Reshaping a minibinder against an SbtR-like domain

The starting design was a 65-residue minibinder set against an SbtR-like C-terminal domain-containing transcriptional regulator from Actinomycetes. Every structure and outcome here was predicted by computation, and none was measured.

Target sequence: MVESGIDAVAEAGPALGGSLPPGEALDRWIQRFAELLGTKRGLASALHSGDPAFAGLPDYFTSRLGPALEALLDAARADGAVRGDVDAEEVLHAITVLCRPVPGRGPEYNRRVVGVFVDGLRTRR

Starting binder: SLFSDKEIDEIVAALMAKFGIPEDERDLFKVLVVNAIKTAGKDPKKQLKKAEKAARKFKKVLEED

Modelled complex:
């Protein structure tokens, strides 16, 4: 039985949420998602290509990953770990944009920029 | 759609075999096939041709590592 990378990221949501403080669980999950896109750079590029062959890709990502992200984000906000004015759709979209391959750069560049974004989600304490 | 759910699965399997698309990409690939069929109009021949083009493009995407 072969599990897709997207399914593994979706399943990681409850696992992380059950084992880590909410802000940390959200951070780890976003890193897992960014790692997936960094491994599948052709797919990450196709997501923003405008090619009709890939027009269903954004909705697929939202349907598979949105629930996990929403649960983690809700928990992190309830714990006071992250800002209250950003929703799951905005976070998911931002991550996919930030993981878009940049000519001359490898996936470590995208993961670093995602890390800056995640730092920006955290409330200042 | 002119194709049943079973027929869609058969098309997906056949295109995966033809283009060497790995099993762990089946669910995503099926989404792309369904979208190609939906956007090709009512002609089954055009629907299959567009699904085949989507398969070819997807294989290229998988090879871009």
């Amino acid at each position: 039985m072969v599990e897709s990378g997207i399914d593994a990221v979706a399943e990681a949501g409850p696992a992380l949420g059950g084992s880590l403080p909410p802000g940390e669980a959200l951070d780890r999950w976003i890193q897992r998602f960014a790692e997936l896109l960094g491994t599948k750079r052709g797919l990450a590029s196709a997501l923003h290509s405008g090619d009709p062959a890939f027009a269903g890709l954004p909705d697929y990502f939202t349907s598979r990953l949105g629930p996990a992200l929403e649960a983690l984000l809700d928990a992190a906000r309830a714990d006071g770990a992250v800002r209250g004015d950003v929703d799951a759709e905005e976070v998911l979209h931002a991550i996919t944009v930030l993981c878009r391959p940049v000519p001359g750069r490898g996936p470590e560049y995208n993961r670093r920029v995602v890390g800056v974004f995640v730092d920006g989600l955290r409330t200042r304490r | 759609s002119l194709f049943s759910d079973k027929e869609i699965d058969e098309i997906v399997a056949a295109l995966m075999a033809k283009f060497g698309i790995p099993e762990d990409e089946r669910d995503l690939f099926k989404v792309l096939v369904v979208n190609a069929i939906k956007t090709a109009g009512k002609d089954p021949k055009k629907q299959l041709k567009k699904a085949e083009k989507a398969a070819r493009k997807f294989k290229k995407v998988l090879e871009e590592d």

The binder's second helix laid L28, V31 and L32 across a hydrophobic patch formed by the target's L43, F54, L57 and Y60, while N35 hydrogen-bonded to the backbone of target P52. From the third helix, K57 formed a salt bridge with target D51, and V61 rested on target G42, L43 and F54. In the binder's loops, E23 and D24 met target V2, E25 paired with target K40, and D65 hydrogen-bonded to the backbone of target R41. Each round swapped binder residues in the incumbent, the best design so far, and was judged against it.

The first round swapped D to Y at position 27, L to A at 32 and V to M at 61, and ranked far worse. No reliable pose emerged. Alanine may have been too short to replace leucine against target F54, but any of the swaps could have been responsible.

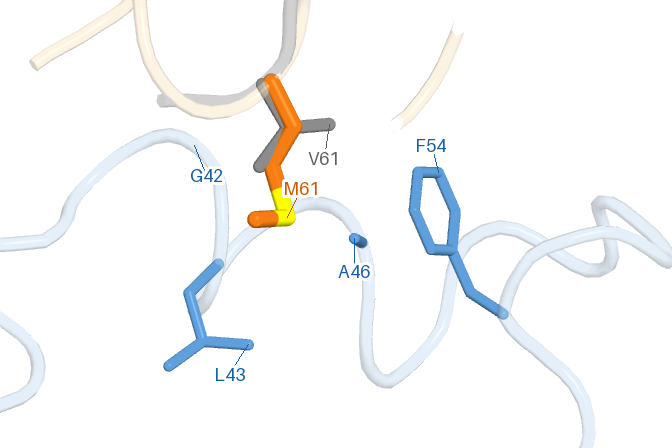
V to M at position 61 near target G42, L43 and F54, with the old side chain gray, the new one orange and target residues blue. Each close-up shows one of several predicted models, with close polar atoms joined by dashes; some don't hold up in repeat predictions, and the text doesn't count them.

Round two swapped D to E at position 27 and ranked about the same. The aspartate had sat close to the like charge of target D7, whereas the longer glutamate grazed target Y60. Easing that apparent repulsion brought no clear benefit.

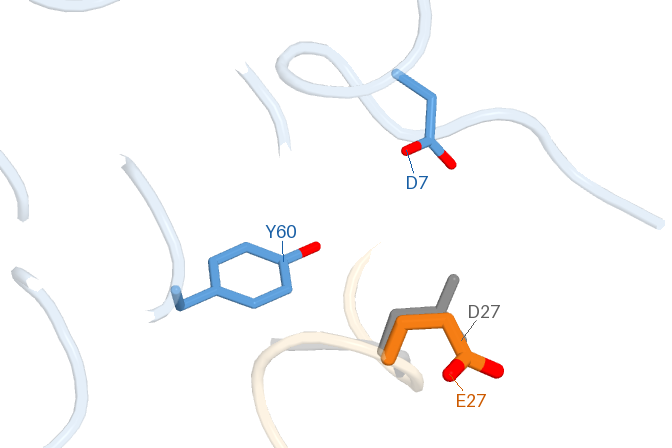
D to E at position 27, with target D7 and Y60.

In round three, E to N at position 25, F to Y at 58 and V to I at 61 ranked worse. The tyrosine hydrogen-bonded to the backbone of target R41, and the isoleucine reached target S45 and A46. However, the pose shifted, position 25 lost its salt bridge to target K40, which passed to binder D27, and binder L28 left target L57. The new contacts apparently did not repay the rearrangement.

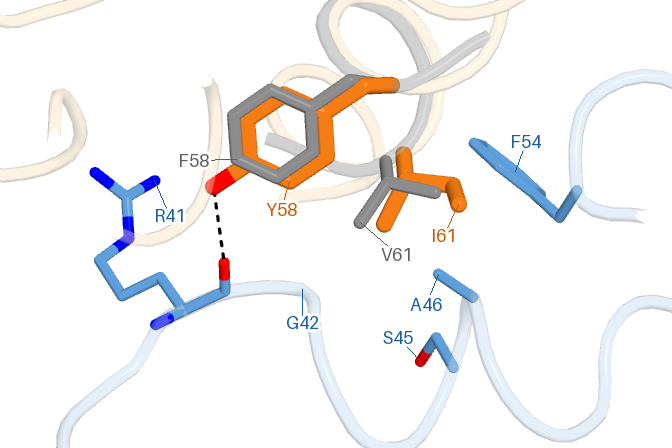
V to I at position 61 and F to Y at 58 near target R41, G42 and F54, with the old binder laid onto the new pose.

Round four, N to S at position 35, also ranked worse. The shorter serine gave up the hydrogen bond to the backbone of target P52 and only brushed target A55 and G56, suggesting that asparagine's reach was useful.

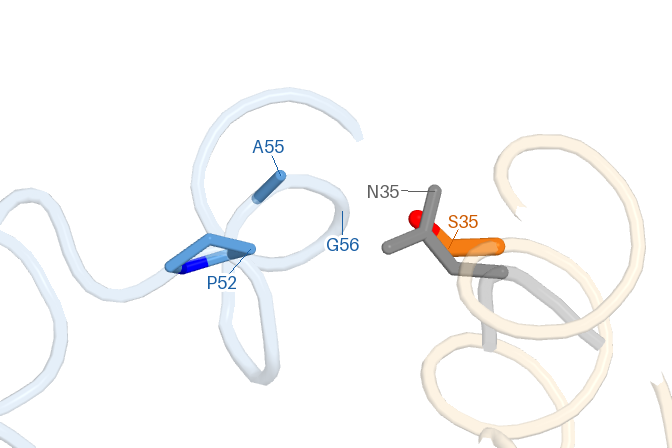
N to S at position 35, with target P52, A55 and G56.

Round five swapped F to L at position 58 and ranked better, making a new incumbent. Both side chains made only slight contact with target L43 and F54, so the contacts did not explain the gain. Leucine may simply have fitted the binder's helix more comfortably.

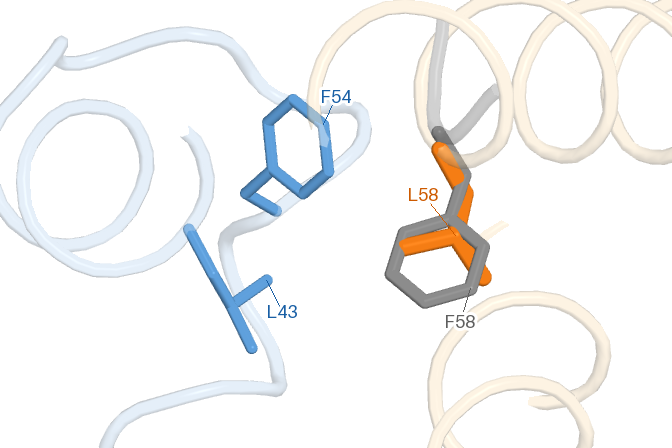
F to L at position 58, with target L43 and F54.

V to W at position 31, L to V at 32 and N to I at 35 made up round six, which ranked far worse. The tryptophan spread over target D59, Y60 and S63 and hydrogen-bonded to the backbone of target G56. Yet the valine no longer packed against target F54, the isoleucine found no lasting partner, and binder L28 lost target L57. Bulk at the edge seemed a poor trade for central packing.

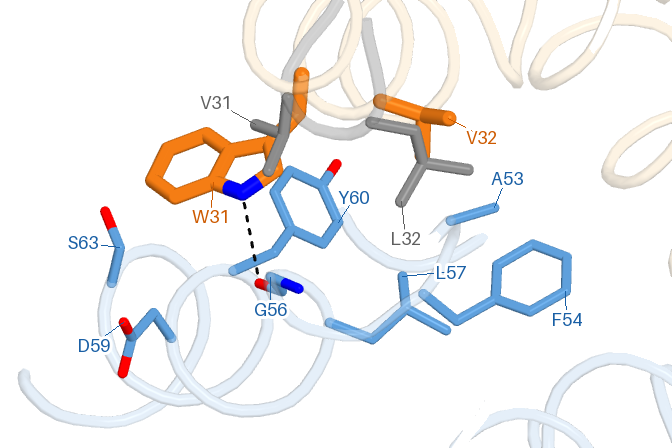
V to W at position 31 and L to V at 32, with target F54, G56, L57 and Y60.

Round seven combined S to T at position 4, D to P at 27 and D to N at 65, and ranked worse. Position 4 stayed clear of the target, and N65 lost the hydrogen bond to the backbone of target R41. Proline only skimmed target Y60 and, lacking a backbone NH, may have disturbed the binder's second helix.

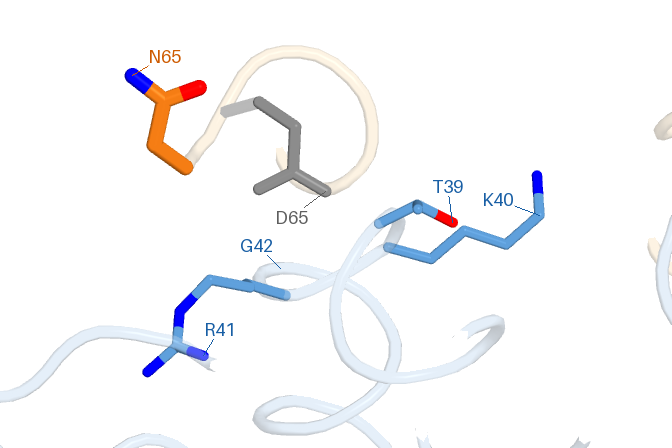
D to N at position 65, with target K40 and R41.

In round eight, D to F at position 27 ranked far worse. The swap removed the like charge beside target D7, but the ring made only glancing contact with target Y60. Since glutamate had been tolerated, this site probably suited an acidic side chain better than a large, poorly buried one.

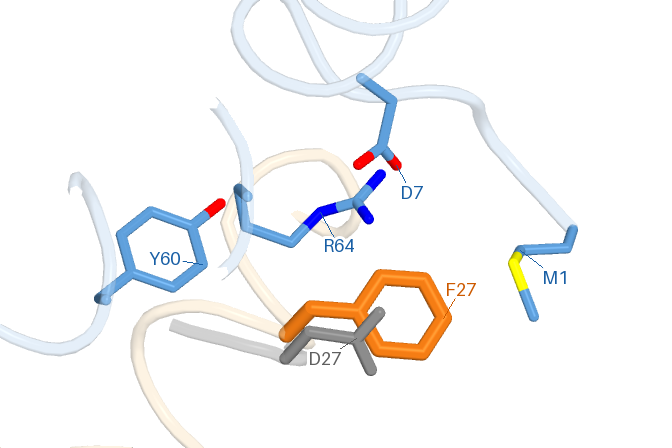
D to F at position 27, with target D7 and Y60.

Round nine swapped D to K at position 24, V to A at 61 and D to N at 65, and ranked far worse. The aspartate at 24 had rested on target V2 and S4, whereas the lysine lay near target K40, where repulsion was plausible. A61 no longer reached target L43 or A46, and N65 again lacked the backbone hydrogen bond.

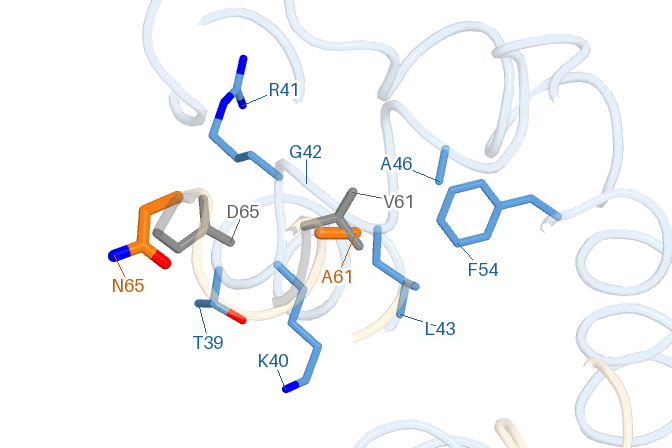
V to A at position 61 and D to N at 65, with target R41, G42, L43 and F54.

Round ten swapped K to D at position 53, V to A at 61 and D to N at 65, and ranked better, so all three were carried forward. The contacts gave no clear reason: D53 just grazed target A53, A61 kept only target G42, and N65 touched the target lightly. Because rounds nine and ten shared two swaps, the gap between them pointed to harm from K24, help from D53, or both.

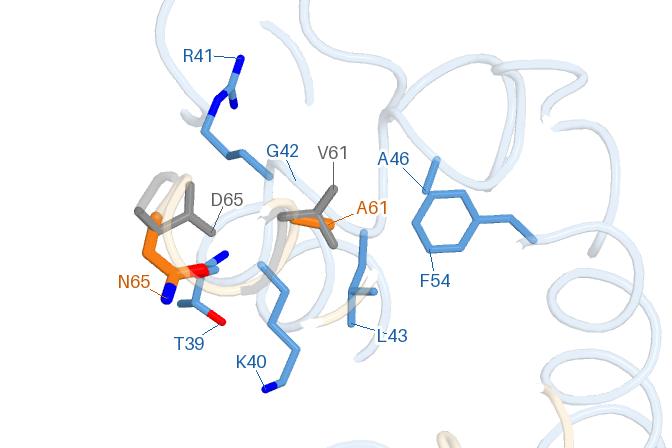
V to A at position 61 and D to N at 65, with target T39, R41 and G42.

For round eleven, D to E at positions 24 and 27 with F to L at 29 left the ranking about level, and the incumbent stayed. E24 settled against target S4, E27 brushed target Y60, and position 29 remained away from the target. Both acidic sites appeared to accept a longer side chain of the same charge.

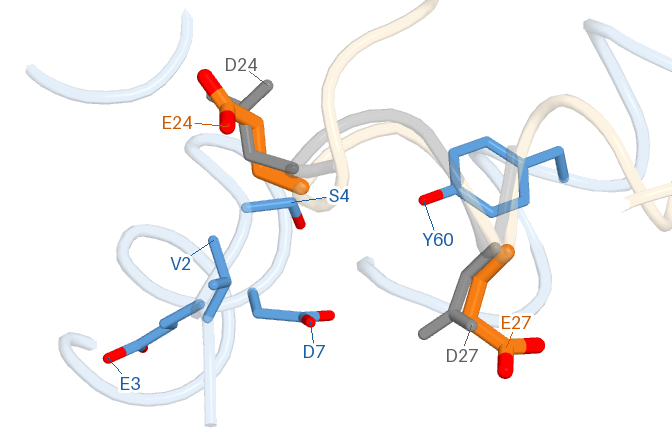
D to E at positions 24 and 27, with target S4, D7 and Y60.

Round twelve swapped D to Q at position 24, L to I at 32 and E to Y at 64, and ranked worse. Q24 packed against target V2 and S4, and I32 added target L57 to its contact with F54. But position 64 left target G42, and binder E23 left target V2. Those losses, or the removal of two negative charges, may have outweighed the added packing.

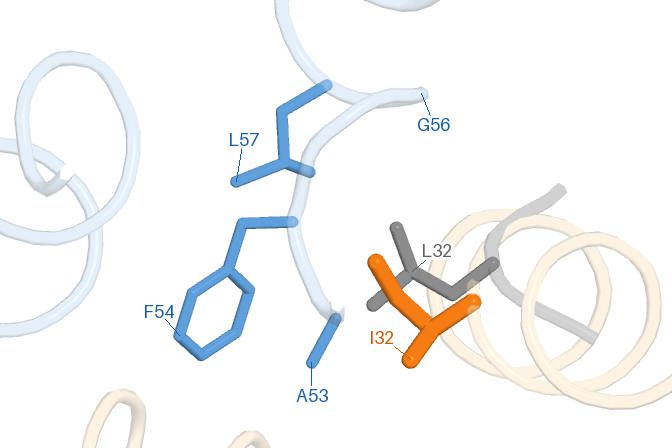
L to I at position 32, with target F54 and L57.

In round thirteen, D to E at position 24, V to A at 31 and T to Q at 39 ranked better, and this design became the incumbent. Threonine had made no lasting target contact, but the longer glutamine lay against target P52 and hydrogen-bonded to its backbone. E24 rested on target V2 and S4, and A31 kept target Y60. Binder D27, L32 and N35 gained packing on target Y60, G56 and A55 respectively. The smaller alanine may have let the helix settle closer, though no swap was tested alone.

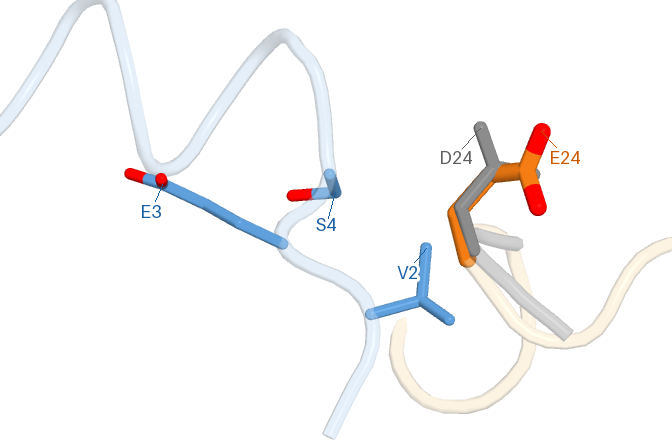
D to E at position 24, with target V2, E3 and S4.

Round fourteen, E to W at position 25, L to S at 32 and E to D at 64, ranked far worse. The tryptophan packed against target S4, I6 and L43, and D64 added a backbone hydrogen bond to target R41. The likely costs were the lost salt bridge to target K40 and a small polar serine where leucine had covered target F54, G56 and L57.

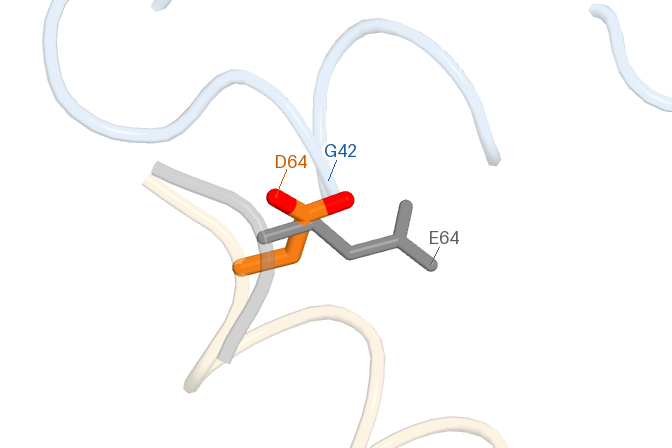
E to D at position 64, with target G42.

With E to K at position 24, L to F at 28 and A to S at 61, round fifteen ranked far worse. No dependable pose was found, so the cause remained uncertain. Lysine again reversed the charge at 24, and phenylalanine may have crowded the space leucine had filled against target L57 and Y60.

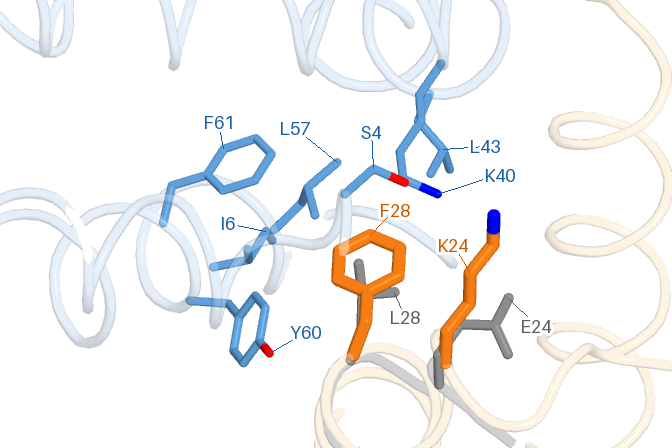
L to F at position 28 and E to K at 24, with target K40, L57 and Y60.

Round sixteen swapped E to Q at position 25, L to V at 28 and N to D at 65, and ranked far worse. Neutral glutamine lost the salt bridge to target K40, and the shorter valine kept target Y60 but not L57. D65 hydrogen-bonded to the backbone of target R41 and G42, while binder E64 lost its own bond to G42. The gains at the tail evidently did not compensate.

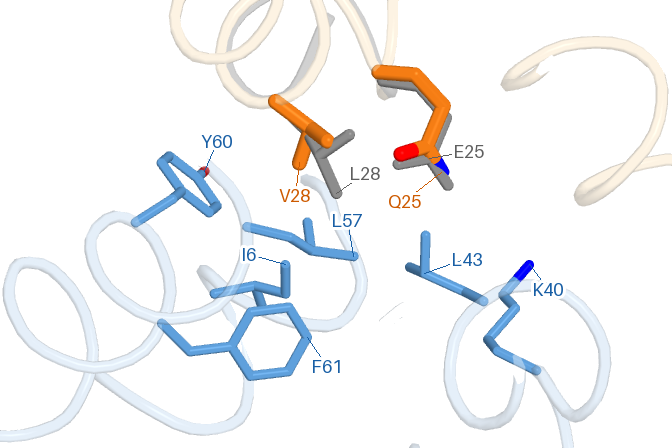
L to V at position 28 and E to Q at 25, with target K40, L57 and Y60.

In round seventeen, E to L at position 24, E to S at 25 and N to Q at 65 ranked far worse. Neither L24 nor S25 held on to the target, Q65 merely brushed target R41, and binder E64 again lost its backbone bond to target G42. Stripping charge from the loop was a likely cause.

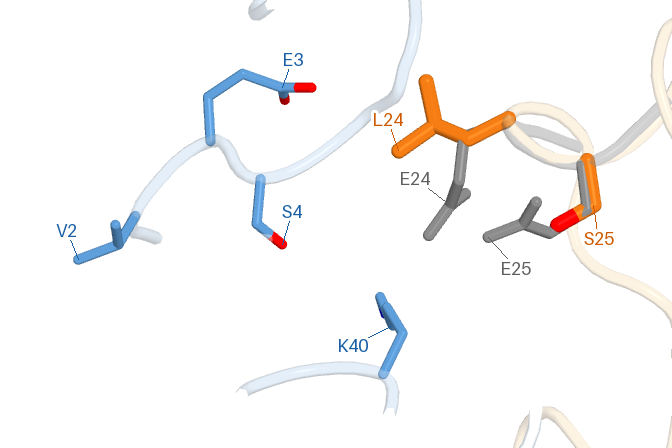
E to L at position 24 and E to S at 25, with target V2, S4 and K40.

The best design overall was that of round thirteen, which ranked far better than the start and had a confidently predicted interface. It carried E24, A31, Q39, D53, L58, A61 and N65 as its changes.

Final binder: SLFSDKEIDEIVAALMAKFGIPEEERDLFKALVVNAIKQAGKDPKKQLKKAEDAARKLKKALEEN

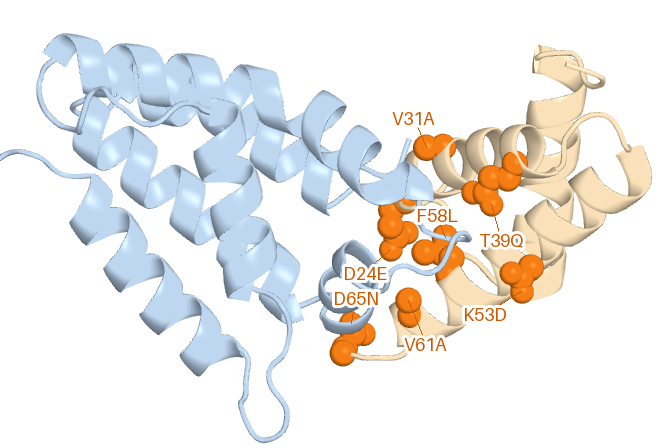
The final complex, with the target pale blue, the binder pale orange and side chains that differ from the start as orange spheres.

For this target, the predictions favored leucines at binder positions 28 and 32, covering target F54, L57 and Y60, with alanine sufficient at 31 and 61. Leucine was preferred to phenylalanine at 58. Around this core they favored amide side chains at 35 and 39, along target P52, A55 and G56, and acidic residues at 24, 25 and 27, with E25 paired to target K40. Binder K57 kept its salt bridge to target D51 but was never varied, and the backbone of E64 bonded to target G42.

The predictions disfavored an aromatic ring at 27 and serine at 35, each tested alone. On the weaker evidence of combined swaps, they also argued against lysine at 24, losing the charge at 25, and replacing either leucine at 28 or 32. Extra contacts at the rim did not rescue designs that gave up the central packing or the pairing of E25 with target K40.